Substitutions in a minibinder against a nuclear transport factor 2 family protein

The target was a nuclear transport factor 2 family protein from Saprospirales. Its site combined strands bearing aromatic and charged side chains, neighbouring loops and a largely nonpolar patch of helix.

Target sequence: MKRLLPTILLAFLLSCQAAPEPSATTRAAAVEATAREYFATFAERTDWEKLCAFYREDLEFEDVLLQIKLDSLWKFKRFYRWDEEGDRFRKLSPDQKHLSVASLVVSDSVAVARGRVNPFYYDDNLIDTDWGMDFTIWLYFDDQLKIRRQVDWFEYDAPVLRAMLERVDRIGHETPPEWLDLTPP

Starting binder, a helical protein of 64 residues: SIEELIEEARRLIEEVDDEELAAVFRRALQVLIRRAEDGDDLEEVEIFLQILIRTVRRILRRQR

This is the structural model for those sequences.
């Protein structure tokens, strides 16, 4: 083959390149990068459209303690609605993040984050999270790095848990409230 | 083991004075028991059982 000499030179250059660890992006590295961007978006807590863009339309979402199960992105959007909260939610200051991620463990298709919810205001009430409102969130990715399944655990204290359960009972537990329409637009 | 975690969770939930909270914890436990019986996501189930136990223990400490 006439290209043996150029091929040997290219192989030599690739061998020099191979002396450093391979720089090719692995699936796990891509999962980690996407998960970190997801949690940064969630922690900033201001860009609803960007948060929703991480999800598949057929998202399977669960909050285990609250027994919330939603089987599509549009149901997730109707349940959580950052863009309709107005001033109900506020961070303590513009510089503070809503979440602090303590650790992130990834595989080729799953990212698991542990962290803590930072203090915030809701309906002008300070939720100081002094009890250590920890979370564990599992993100399951498809081949296009979209979230196909998410499982959440938040360590609510008793007053917060009671308030969240009242909301869940209204929205989607057994009989949805009359004002809640989960029919697609 | 998952079985030991289930038994400990069940025992701790019995000590929760607030019946509405206890009912929530019992239902969460039943979800996790069902997943364990189905054999799916056992690593996930074990982690959530540990978190459930920690959550209930925190509630119990505030009861006292």
């Amino acid at each position: 083959m006439k290209r043996l000499l150029p091929t040997i030179l290219l192989a030599f250059l690739l061998s020099c390149q191979a002396a450093p660890e391979p720089s090719a992006t692995t699936r796990a590295a891509a999962v980690e990068a996407t998960a970190r961007e997801y949690f940064a978006t969630f922690a900033e807590r201001t860009d609803w459209e960007k948060l929703c863009a991480f999800y598949r339309e057929d998202l399977e979402f669960e909050d285990v303690l609250l027994q919330i199960k939603l089987d599509s992105l549009w149901k997730f959007k109707r349940f959580y609605r950052w863009d309709e909260e107005g001033d109900r939610f506020r961070k303590l200051s513009p510089d503070q993040k809503h979440l602090s991620v303590a650790s992130l463990v990834v595989s080729d298709s799953v990212a698991v984050a542990r962290g803590r919810v930072n203090p915030f205001y809701y309906d002008d009430n300070l939720i100081d999270t002094d009890w250590g409102m920890d979370f564990t969130i599992w993100l399951y990715f498809d081949d296009q790095l979209k979230i196909r399944r998410q499982v959440d655990w938040f360590e609510y204290d008793a007053p917060v848990l009671r308030a969240m359960l009242e909301r869940v009972d209204r929205i989607g537990h057994e009989t949805p409230p009359e004002w809640l329409d989960l029919t697609p637009p | 083991s998952i079985e030991e975690l289930i038994e400990e969770a069940r025992r701790l939930i019995e000590e929760v004075d607030d019946e509405e909270l206890a009912a929530v914890f019992r239902r969460a436990l039943q979800v996790l028991i069902r997943r364990a019986e189905d054999g799916d996501d056992l690593e996930e189930v074990e982690i959530f059982l540990q978190i459930l136990i920690r959550t209930v223990r925190r509630i119990l400490r505030r009861q006292r």

The binder's second helix lay against target Leu65, Leu161 and Leu165, while its third crossed target Trp138 and Trp153. All structures and binding outcomes here were predicted by computer, and none came from an experiment. Each mutant was made from the baseline, meaning the best design so far, and all substitutions were in the binder.

1. Glu44 to Gln greatly improved predicted binding and became the baseline. This third-helix residue gave up a salt bridge with target Arg149, kept its packing against Trp138 and hydrogen bond to Tyr140, and gained contact with Val151. A neutral amide may have been easier to bury beside these rings than a carboxylate.

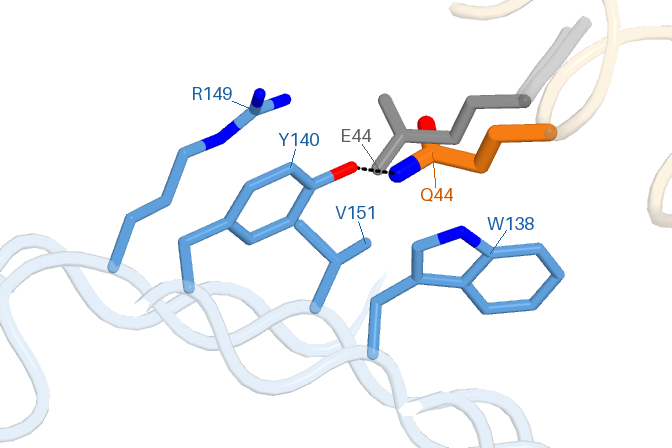
Glu44 to Gln near target Trp138, Tyr140, Arg149 and Val151, with the old side chain gray, the new one orange and target residues blue. In every panel, a dashed line is a polar contact in that particular model; only those that persist from model to model count as bonds in the text.

2. Phe48 to Leu outperformed the baseline in silico and was kept. From the third helix, the ring had touched target Val64, Thr136, Trp138, Val151 and Trp153, whereas leucine rested mainly on the tryptophans. Binder Thr55 and Arg58 gained hydrogen bonds to target Trp153 and the Gly132 backbone, respectively, so the helix may have seated better.

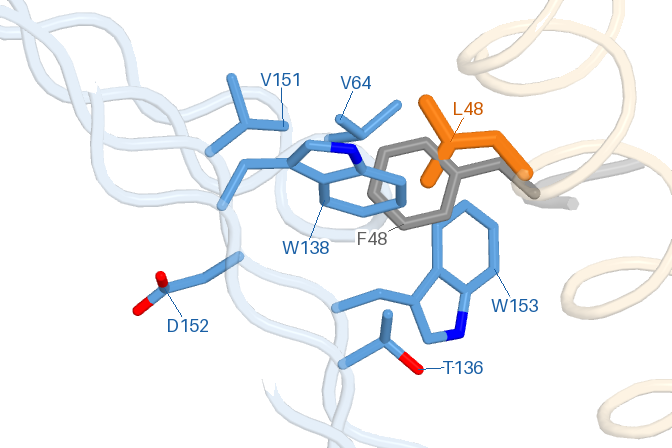
Phe48 to Leu among target Val64, Trp138, Val151 and Trp153.

3. Arg35 to Met was predicted to be strongly deleterious. The second-helix arginine had paired with target Glu62, and without it the binder could not be placed reliably. That salt bridge probably outweighed any repulsion from nearby target Arg149.

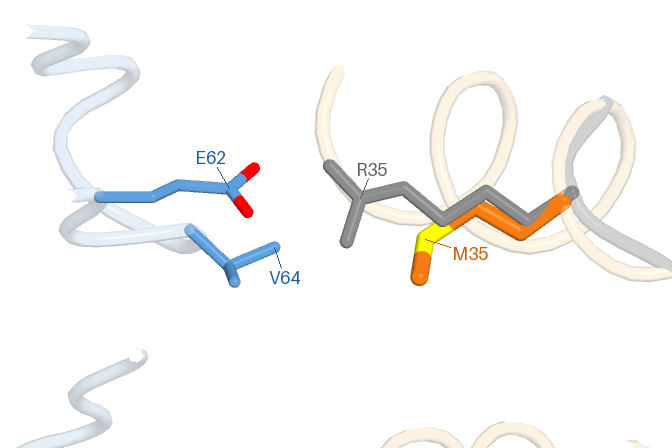
Arg35 to Met, overlaid beside target Glu62 and Val64.

4. Val31 to Thr improved predicted binding and was carried forward. On the second helix, valine had only grazed target Glu62 and Gln67. Threonine, similar in size but bearing a hydroxyl, hydrogen-bonded to Gln67 and touched target Pro185, plausibly a better match for this polar edge.

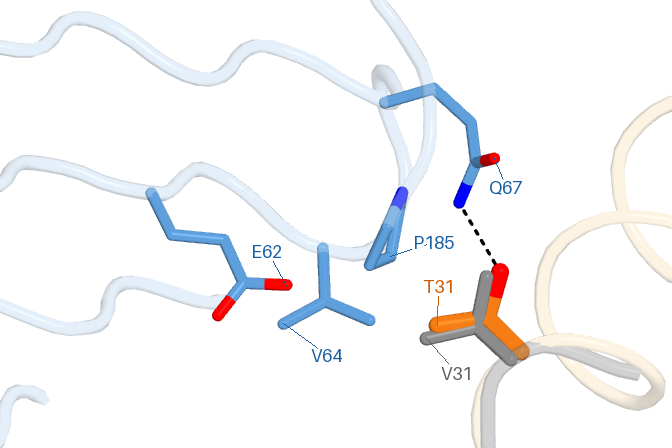
Val31 to Thr near target Glu62, Gln67 and Pro185.

5. Arg62 to Met left predicted binding essentially unchanged, so arginine stayed. It had formed salt bridges with target Asp130 and Asp157 and leaned on Trp131, while methionine found no lasting partner. These contacts at the end of the third helix apparently added little.

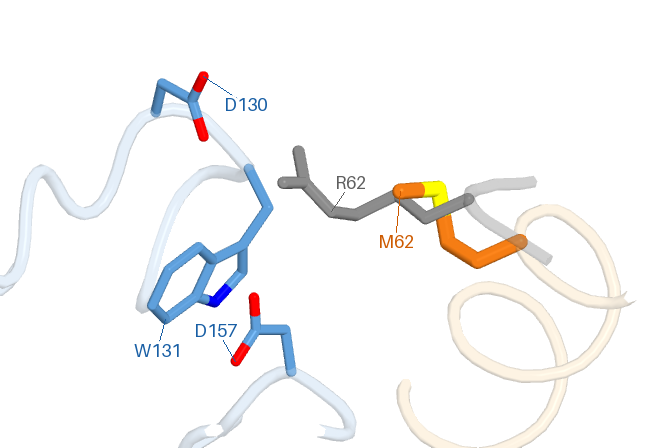
Arg62 to Met beside target Asp130, Trp131 and Asp157.

6. Arg27 to Leu underperformed badly in silico. Arginine had merely brushed target Gln67, but leucine met target Trp138 in a shifted binding position, and binder Leu21, Ala28 and Leu48 each lost a contact. Extra hydrophobic surface on the second helix may have encouraged a competing arrangement.

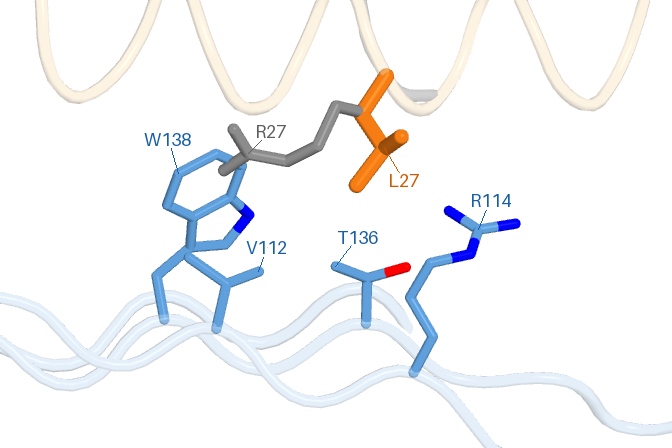
Arg27 to Leu, overlaid near target Val112, Arg114, Thr136 and Trp138.

7. Ile51 to Pro sharply reduced predicted binding. Proline still touched target Trp153 and Glu155 but no longer reached Thr136. Lacking a backbone amide hydrogen, it probably disturbed the middle of the third helix.

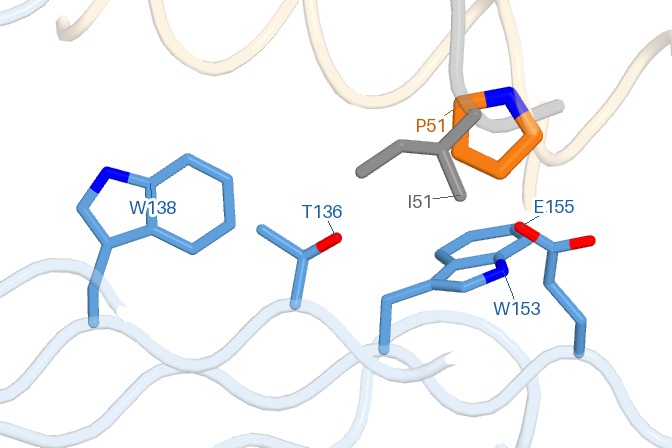
Ile51 to Pro near target Thr136, Trp153 and Glu155.

8. Leu21 to Glu was predicted to be highly deleterious. Early in the second helix, leucine had nestled against target Ala158, Leu161 and Arg162, and the mutant had no dependable bound arrangement. Burying a charge there likely cost more than pairing with Arg162 could repay.

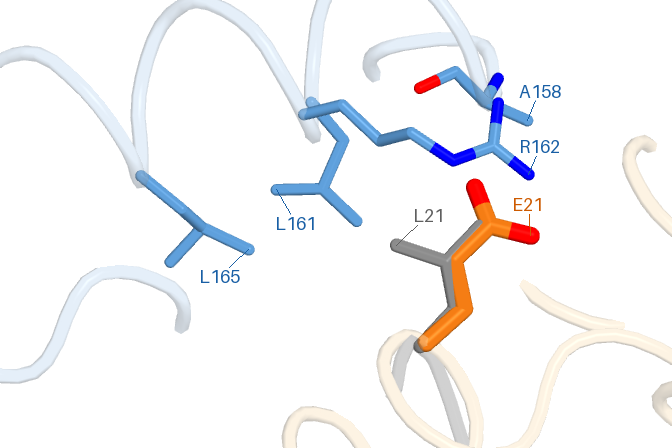
Leu21 to Glu, overlaid beside target Ala158, Leu161, Arg162 and Leu165.

9. Arg54 to Met greatly reduced predicted binding. The third helix lost a salt bridge to target Glu155, methionine made no consistent contact, and the binder moved. The charge pair seemed to help position the helix despite the proximity of target Arg114.

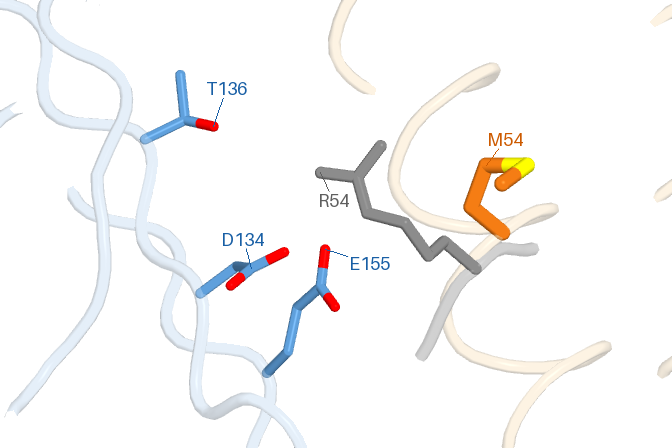
Arg54 to Met near target Asp134, Thr136 and Glu155.

10. Leu48 to Ala underperformed by a wide margin in silico. Leucine had filled the space between target Val64, Trp138 and Trp153, and with alanine the binder's placement became uncertain. A lone methyl group presumably left that hydrophobic centre underfilled.

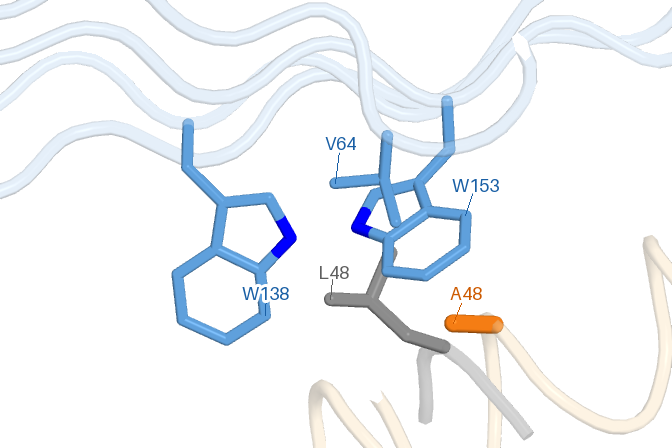
Leu48 to Ala among target Val64, Trp138 and Trp153.

11. Leu21 to Lys and Ala28 to Pro together were predicted to be severely deleterious. In a displaced binder, lysine left the target helix and scarcely reached target Arg149, while position 28 traded target Leu65 for Trp138. Binder Asp18 and Arg35 lost their salt bridges, and Thr31 its hydrogen bond. The new charge, the proline within the second helix or both could have been responsible.

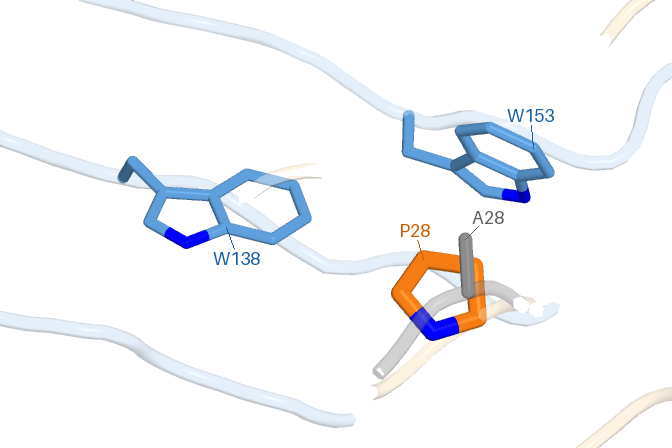
Ala28 to Pro, overlaid beside target Trp138 and Trp153.

12. Ile51 to Ser and Arg58 to Lys together improved predicted binding, and both entered the baseline. Serine kept contact with target Trp153 but released Thr136 and Glu155. Further along the third helix, lysine preserved arginine's hydrogen bond to the target Gly132 backbone and salt bridges to Asp134 and Glu155, while its packing moved from Gly132 to Trp131. Neither substitution was tested alone, so neither could take the credit.

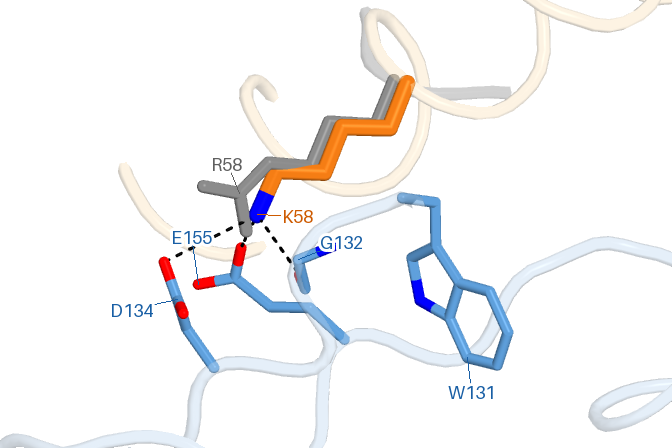
Arg58 to Lys near target Trp131, Gly132, Asp134 and Glu155.

13. Ser51 to Ala was predicted to be neutral, and serine remained. Both small residues touched target Trp153, suggesting that the hydroxyl was dispensable.

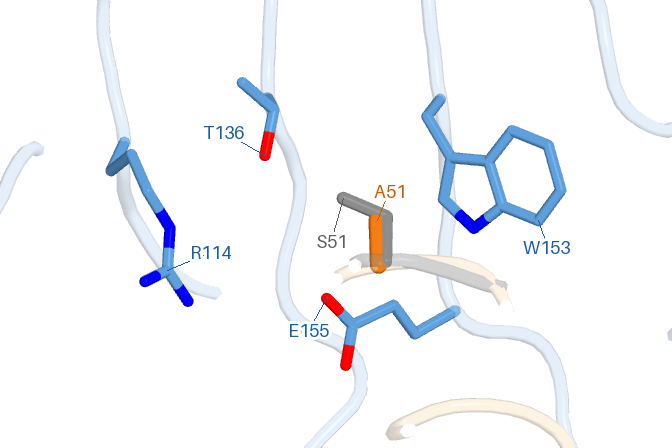
Ser51 to Ala near target Thr136, Trp153 and Glu155.

14. Leu52 to Gln roughly matched the baseline in silico and was not adopted. Glutamine lay against target Trp153 as leucine had, its methylene groups perhaps supplying enough nonpolar surface.

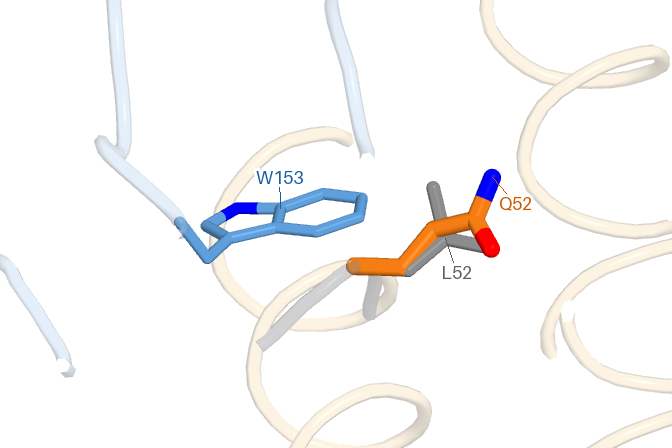
Leu52 to Gln beside target Trp153.

15. With Gln44 to Val, predicted binding was about the same, so glutamine stayed. Valine held on to target Trp138 but could not hydrogen-bond to Tyr140. The earlier gain at this position therefore probably owed more to removing the charge than to the amide itself.

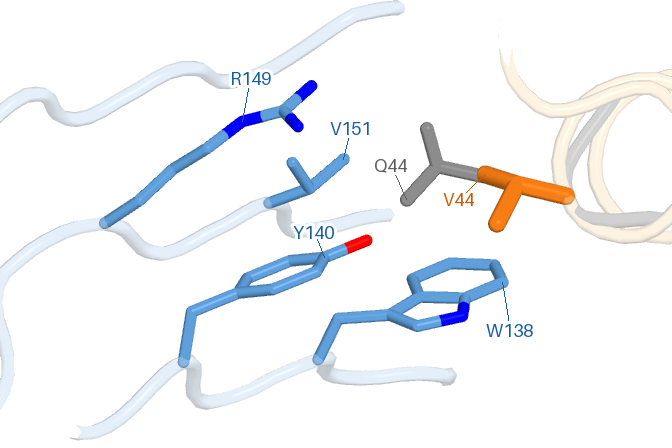
Gln44 to Val near target Trp138, Tyr140 and Val151.

16. Thr31 to Ser was predicted to be neutral and was set aside. Serine made only glancing contact with target Gln67 in place of the hydrogen bond. That bond alone thus did not readily explain threonine's advantage over valine, and polarity may have mattered more.

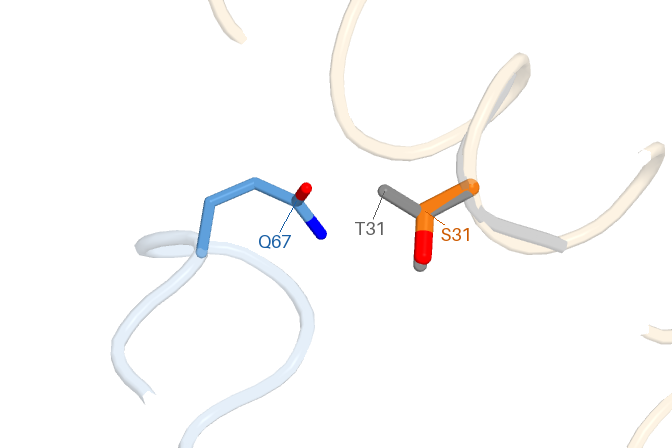
Thr31 to Ser beside target Gln67.

17. Leu48 to Phe performed on a par with the baseline in silico, and leucine was retained. The ring kept leucine's partners and added target Thr136, Val151 and Asp152. Leucine's earlier advantage did not reappear, possibly because other positions had since changed, though the contacts left this unexplained.

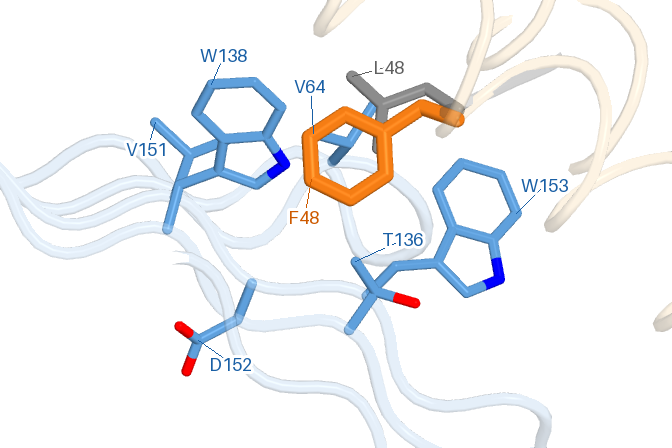
Leu48 to Phe among target Val64, Thr136, Trp138, Val151, Asp152 and Trp153.

18. Leu48 to Met left predicted binding much as it was, and the baseline stood. Methionine exchanged target Val64 for Val151 while still spanning Trp138 and Trp153, consistent with a need for hydrophobic bulk rather than one exact shape.

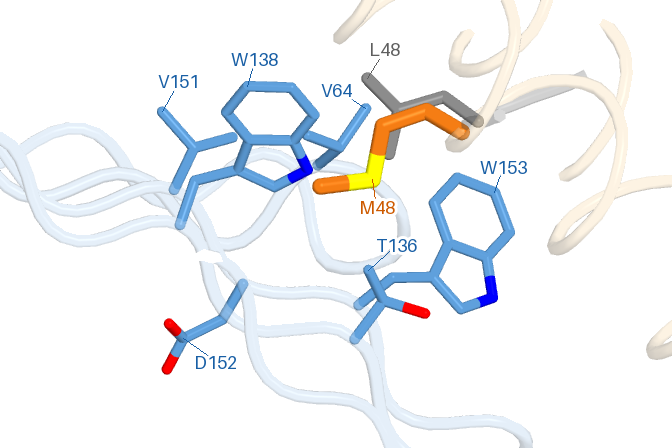
Leu48 to Met among target Val64, Trp138, Val151 and Trp153.

The best design was mutant 12, which carried Val31 to Thr, Glu44 to Gln, Phe48 to Leu, Ile51 to Ser and Arg58 to Lys. It far outperformed the starting binder in silico, and its interface was modelled with confidence.

Final sequence: SIEELIEEARRLIEEVDDEELAAVFRRALQTLIRRAEDGDDLEQVEILLQSLIRTVRKILRRQR

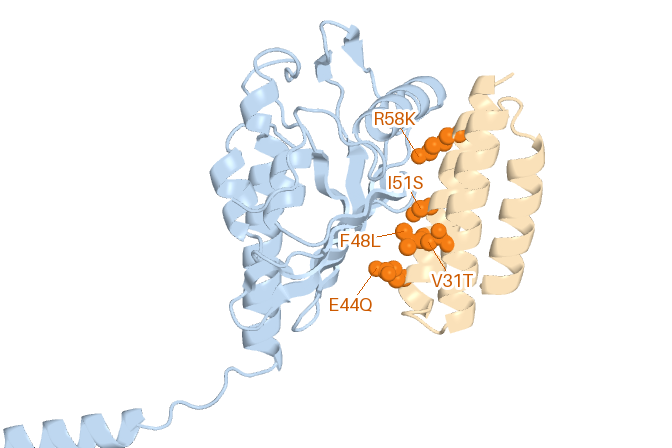
The final complex, with the target pale blue, the binder pale orange and side chains that differ from the start as orange spheres.

Overall, the predictions favored a sizeable hydrophobic residue (Leu, Phe or Met) at binder position 48, against target Trp138 and Trp153, and leucine at 21, against the target helix. Around these, the binder did best with an uncharged residue at 44 and a small polar one at 31. Arginines at binder positions 35 and 54 were favored opposite target Glu62 and Glu155, as was a small residue at 51 combined with lysine at 58. Positions 52 and 62 each tolerated the one replacement tried. The predictions argued against proline within the contacting helices, charge at 21, glutamate at 44, alanine at 48, leucine at 27, and giving up the salt bridges at 35 or 54.